The target, a DUF3347 domain-containing protein from Acinetobacter: MKKLICVLALGLCSVSSFAAESALKAHSQQELEQKLEQSTQKHDAEMQAFLNSIDPKATQFTSQQSQHFCKITQGLINDMYAVLDQNRELLVEEDRKVTKQEFITQAVYEAPDYQSLQKMGVNCKLK

The starting design, a 65-residue minibinder: MVFKREYQELFRELMKGMNFEERAPFLWLFLLVTADFYVDRLLGHPPDEEYYFERLRERFEERTR

The two are predicted to dock like this:
């Protein structure tokens, strides 16, 4: 059981640009997982609010709703990748060079459910 | 590719009875679980697909109650 939700306050450690440790830096895999979980919780709350705003009788996303879904998804990807990029030494050696595009592909485009999202009107061009 | 085909098929069977209101949040939760599963691989943790599948079901059922 590695993905227990821990409540951590978000730390902004931007006191001085030349002496501050990055807020994204983790000192263990456990701390890295906690930072990623914070990103997940943030974007999940945003998505729940968005999906709750949609007419319950809808059968598909509109173009504007698809853009909003994709904006939240892009935000999740950006925050997760930023954390991974700052902590590559904590990844297995084979994966330390993971690119953002590889992360997008594996986490979103290759997800088995993404085709189902596309059938519902989602069309994300994630960067 | 992230989950074995067996679990992918189970997810599709669960969705057959869902309307849009149920399916949209379920598919979003599935994306979150897929991202977490992929991160576990990047960390060198052997992910347990059954665990992630059951976590997905639990989270979805909690939100639709």

The site was mostly helical and largely hydrophobic, with acidic target residues at Glu33, Asp44 and Asp113. The binder's second helix lay along it. Every structure and outcome here was computed, and none was measured.

## Round 1

L32K, Y38V and D40A together were predicted to underperform the starting design. Binder position 32 traded packing against target Thr40 and Asp44 for a salt bridge to Asp44. Binder Val38 still met target Phe103, and Ala40 removed a like charge near target Glu33. The charges looked attractive, but perhaps could not repay the lost hydrophobic bulk.

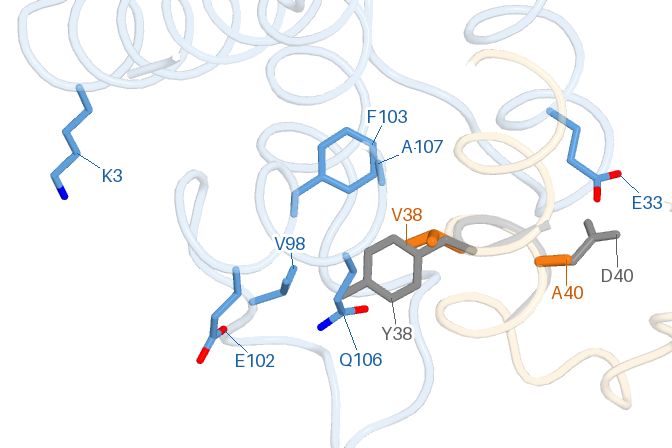
Y38V and D40A near target Glu33, Phe103 and Gln106, with old side chains gray, new ones orange and target residues blue. Each close-up shows one of several predicted models, with close polar atoms joined by dashes; the text counts only contacts that most of the models share.

## Round 2

F11M, F30I and V39A came out as strongly affinity-enhancing in the prediction, and this variant became the current lead. Binder Met11 reached target Pro112, while Ile30 stayed on that proline and left target Asp113, which gained a salt bridge from binder Arg12. Binder Ala39 only grazed the target. Better contact around that loop was a plausible cause, though no edit was tested alone.

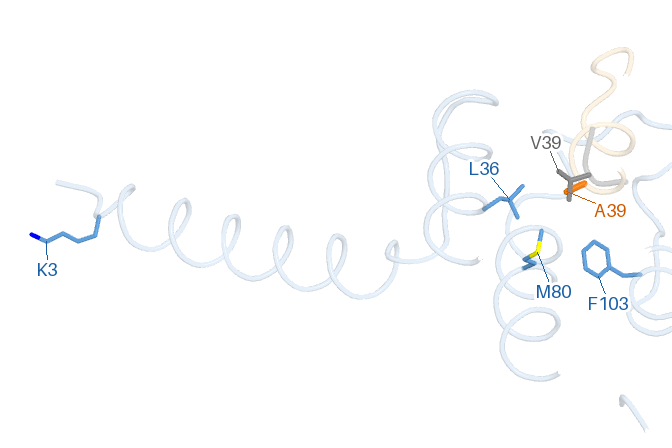
V39A beside target Leu36, Met80 and Phe103.

## Round 3

With F20Y and L27G introduced, binding was expected to weaken sharply. Binder Phe20 had nestled against target residues Ala58 through Phe61 and Met120; tyrosine kept only Thr59. Glycine gave up most of binder Leu27's packing on target Asp113, Ser116 and Leu117, and may also have loosened the helix.

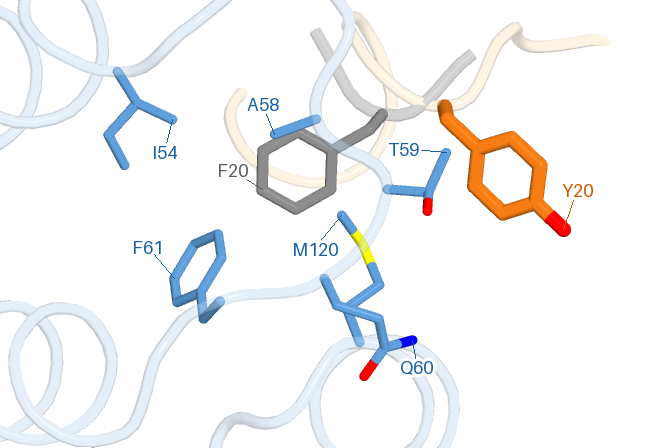
F20Y beside target Thr59, Phe61 and Met120.

## Round 4

A24D and L29G seemed to hurt modelled binding. Binder Asp24 put a charge against hydrophobic target Phe61 and Met120, and neighboring binder Phe20 lost much of its packing. Binder Leu29 had only brushed target Asp44, so any cost of glycine there probably lay in helix stability.

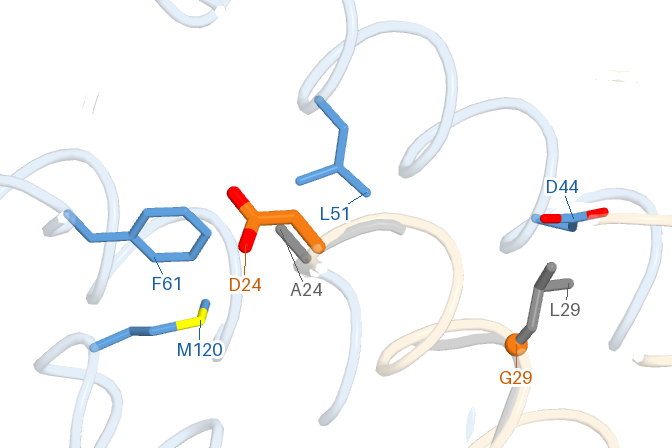
A24D and L29G with target Asp44, Phe61 and Met120.

## Round 5

In the R12K, A39N and R63H variant, predicted recognition was far poorer than in the current lead. Two salt bridges disappeared: binder Arg12 to target Asp113, and binder Arg63 to target Asp44. Even lysine, with the same charge, did not keep the first. Meanwhile, binder Asn39 set a polar group against target Leu36.

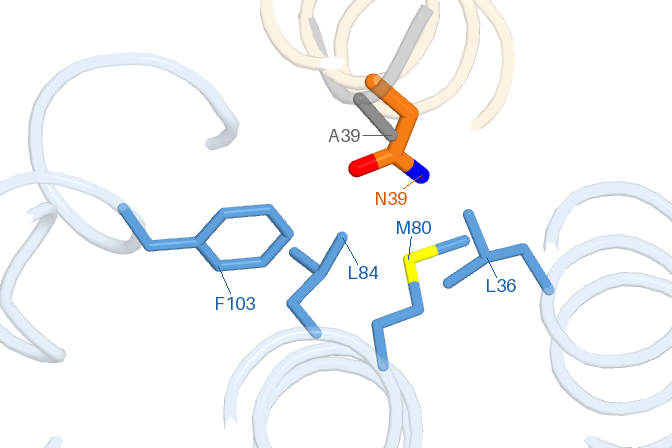
A39N among target Leu36, Met80, Leu84 and Phe103.

## Round 6

K4S and H45K were predicted to outperform the current lead, and both were carried forward. Binder His45 had hydrogen-bonded to target Gln29 and Glu33; lysine made a salt bridge to Glu33 instead. Binder position 4 had no steady contact either way, so the new charge pair was the likelier explanation, although it was not isolated.

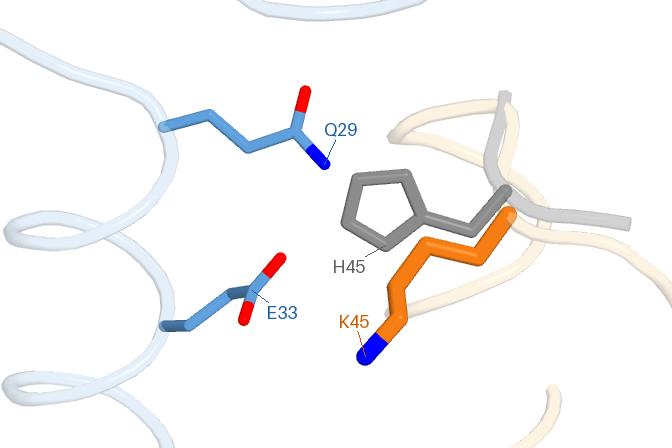
H45K beside target Gln29 and Glu33.

## Round 7

F3K, R12N and I30M were computed to lower affinity greatly. Binder Phe3's packing on target Pro112 vanished, as did Arg12's bridge to target Asp113. Binder residue 30 shifted from the proline to the aspartate, and binder Met11 lost the proline too. Uncovering Pro112 may well have contributed.

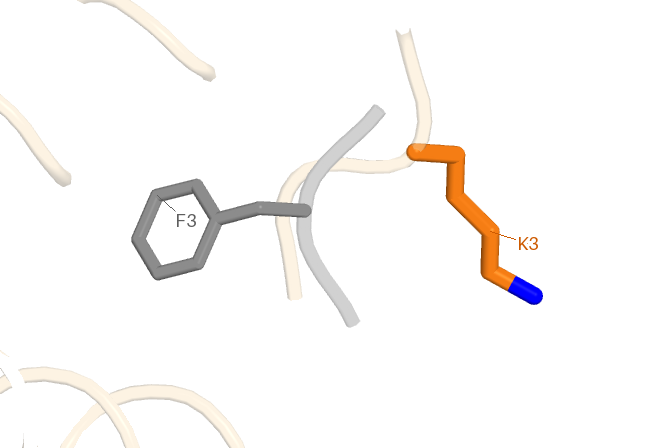
F3K, with the old binder laid onto the new pose and no target residue close enough to draw.

## Round 8

With Q8N, R12G and L42G, binding was expected to weaken. The first two edits removed contacts with target Pro112 and Asp113. Binder Gly42 kept the backbone hydrogen bond to target Val92 and added one to Asp95, but had no side chain to replace leucine's packing on target Asp95, Val98 and Phe103.

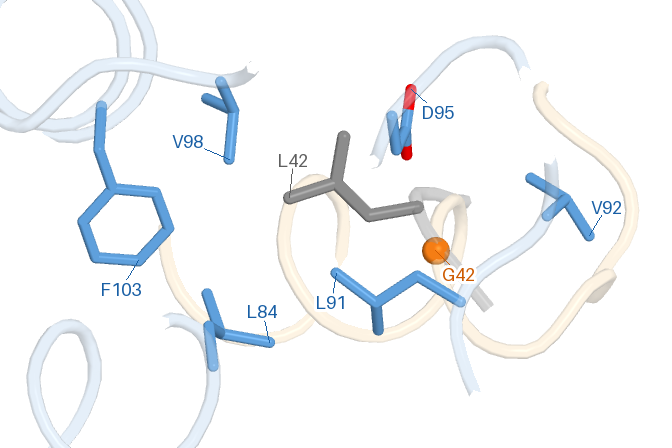
L42G near target Val92, Asp95, Val98 and Phe103.

## Round 9

M1Y and L31I seemed binding-neutral in the prediction, and were not kept. Binder position 1 skimmed target Gln106 either way. Binder Ile31 retained target Phe69 and Val108 while exchanging Leu117 for Tyr114, which suggested that this hydrophobic patch accepted either shape.

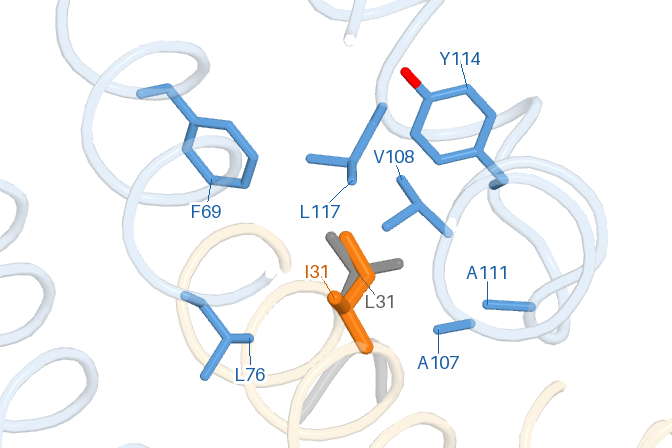
L31I among target Phe69, Val108, Tyr114 and Leu117.

## Round 10

In the M15L and L32G variant, modelled recognition fell far below the current lead's. Binder Leu32 had rested on target Thr40, Asp44 and Leu76, and glycine held none of them. Binder position 15 also came off target Asp113, and the salt bridge there broke. Lost packing and a more flexible helix could both have mattered.

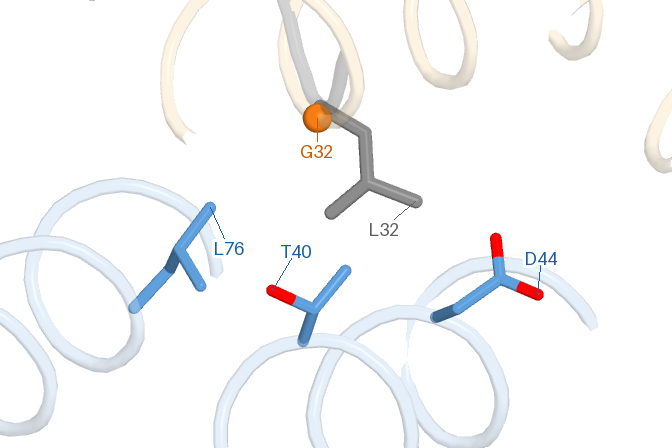
L32G opposite target Thr40, Asp44 and Leu76.

## Round 11

F3I and F20N were predicted to underperform the current lead by a wide margin. Binder Ile3 still lay on target Pro112, but small, polar Asn20 merely grazed target Pro56, Ala58 and Thr59. As in round 3, the phenyl ring's broad packing was gone, along with binder Arg12's salt bridge.

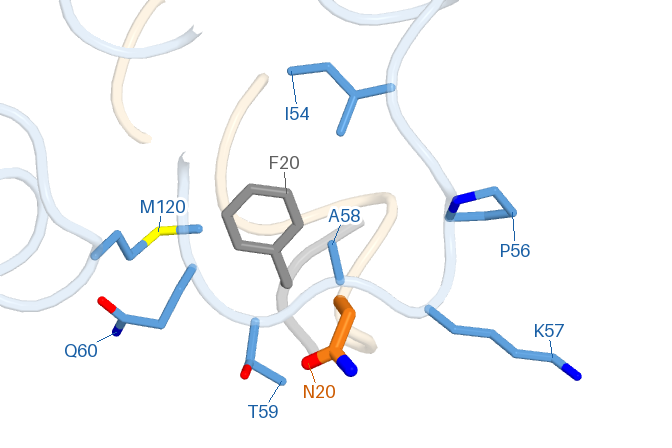
F20N near target Pro56, Ala58, Thr59 and Met120.

## Round 12

E21Q and L43K registered as affinity-lowering in the computation. Binder Gln21 kept target Pro56 and added a hydrogen bond to the backbone of target Asp55. Binder Lys43 lost target Gln29 and Leu91 and sat against target Leu32 and Leu36, probably poor company for a charge. Nearby, binder Lys45 lost its salt bridge.

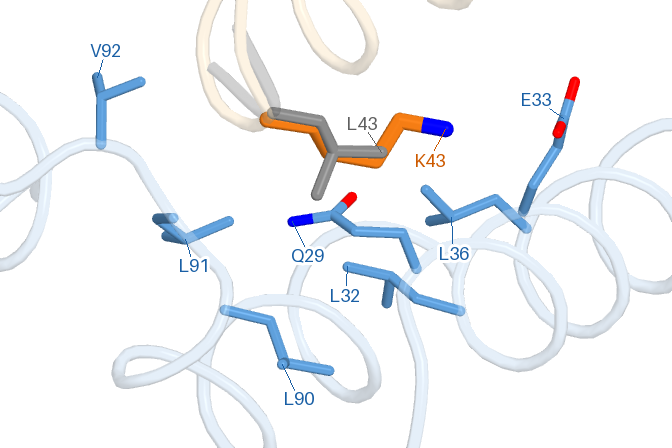
L43K among target Leu32, Glu33, Leu36 and Leu91.

## Round 13

With E21W, W28V and L43E, binding was expected to weaken severely. The binder could not be placed reliably, so there were no new contacts to explain why. Binder Trp28 had hydrogen-bonded to target Asp44 and pressed against Met47, Phe69 and Leu76. Valine could hardly have done all that, but the other edits may have shared the blame.

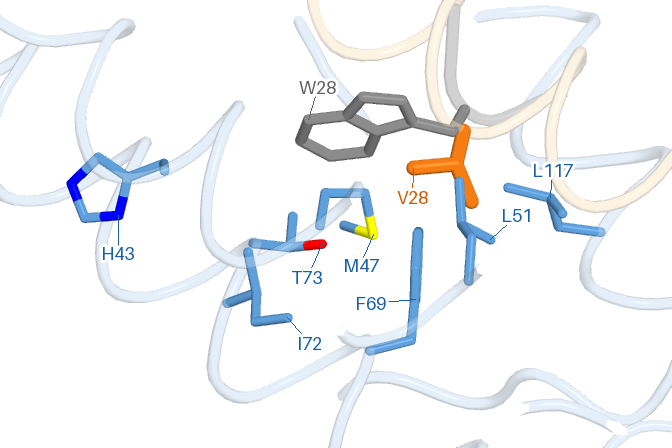
W28V with target Met47, Phe69 and Ile72.

## Round 14

F3V and A35S seemed to hurt predicted binding badly. Binder Val3 scarcely reached target Pro112, and binder Arg12 again lost its bridge. Binder Ser35 stayed on target Met80, but brought a hydroxyl to a hydrophobic contact. Either modest change could have been costly.

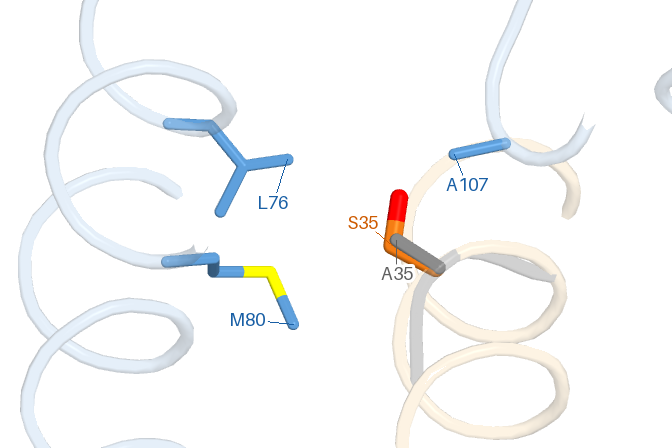
A35S beside target Leu76, Met80 and Ala107.

## Round 15

In the R23H, L29I and L42Y variant, computed recognition was poorer than in the current lead. Binder His23 and Tyr42 gained hydrogen bonds to target Asp113 and Gln106, respectively, while Ile29 made no steady contact. However, binder Gln8, Tyr38 and Lys45 each lost some packing. The contacts did not clearly explain this result.

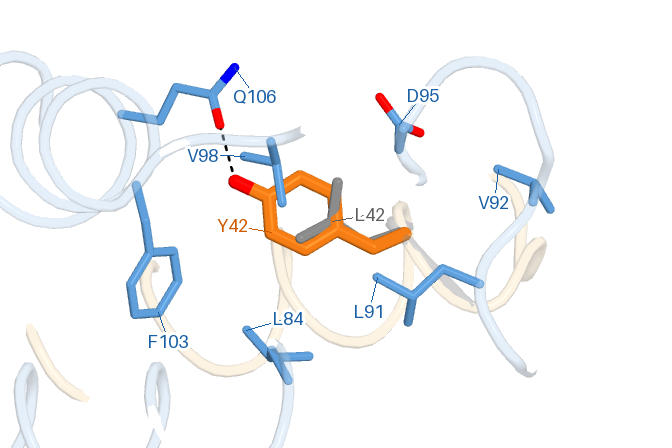
L42Y among target Leu84, Leu91, Phe103 and Gln106.

## Round 16

F20A, R23Y and A39K were predicted to trail far behind the current lead. Binder Ala20 exchanged all of phenylalanine's partners for target Lys57 alone, while binder Tyr23 stayed on target Met120. Binder Lys39 pushed against hydrophobic target Leu36 and Met80, which probably suited its charge poorly.

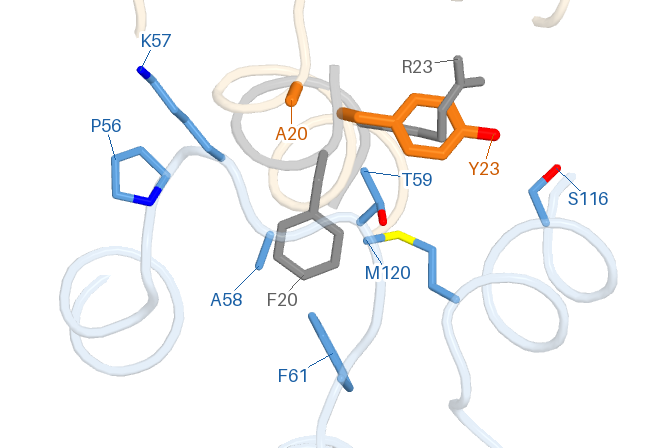
F20A and R23Y near target Lys57, Phe61 and Met120.

## What the target wanted

The best design came from round 6. It carried K4S, F11M, F30I, V39A and H45K, and was predicted to bind far better than the start, with a confidently modelled interface.

Its sequence: MVFSREYQELMRELMKGMNFEERAPFLWLILLVTADFYADRLLGKPPDEEYYFERLRERFEERTR

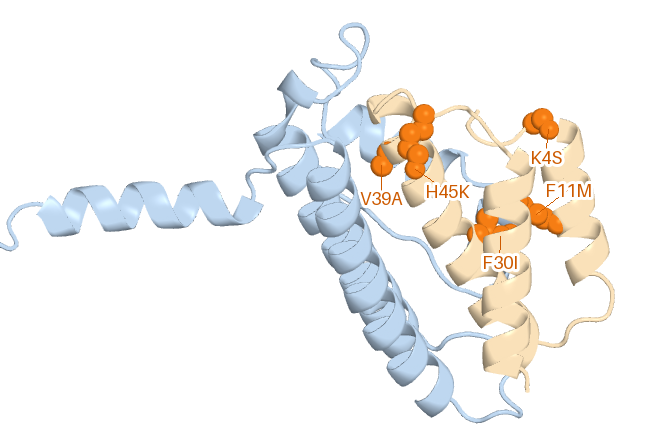
The final complex, with the target pale blue, the binder pale orange and side chains changed from the start as orange spheres.

So what did the predictions favor? First, a hydrophobic face on the binder's second helix: Phe20 against the target's Ala58 to Phe61 loop, Trp28 at the center, leucines at 27, 32, 42 and 43, leucine or isoleucine at 31, and small alanines at 24, 35 and 39. Second, nonpolar cover for target Pro112 from binder Phe3, Met11 and Ile30. Third, positive partners for the target's acids: binder Arg12 for Asp113, Lys45 for Glu33 and Arg63 for Asp44.

Because edits always came in groups, each preference remained an inference. Still, the predictions consistently went against variants that put glycine in a helix, placed polar or charged side chains on the hydrophobic face, replaced binder Phe20 or lost binder Arg12's salt bridge.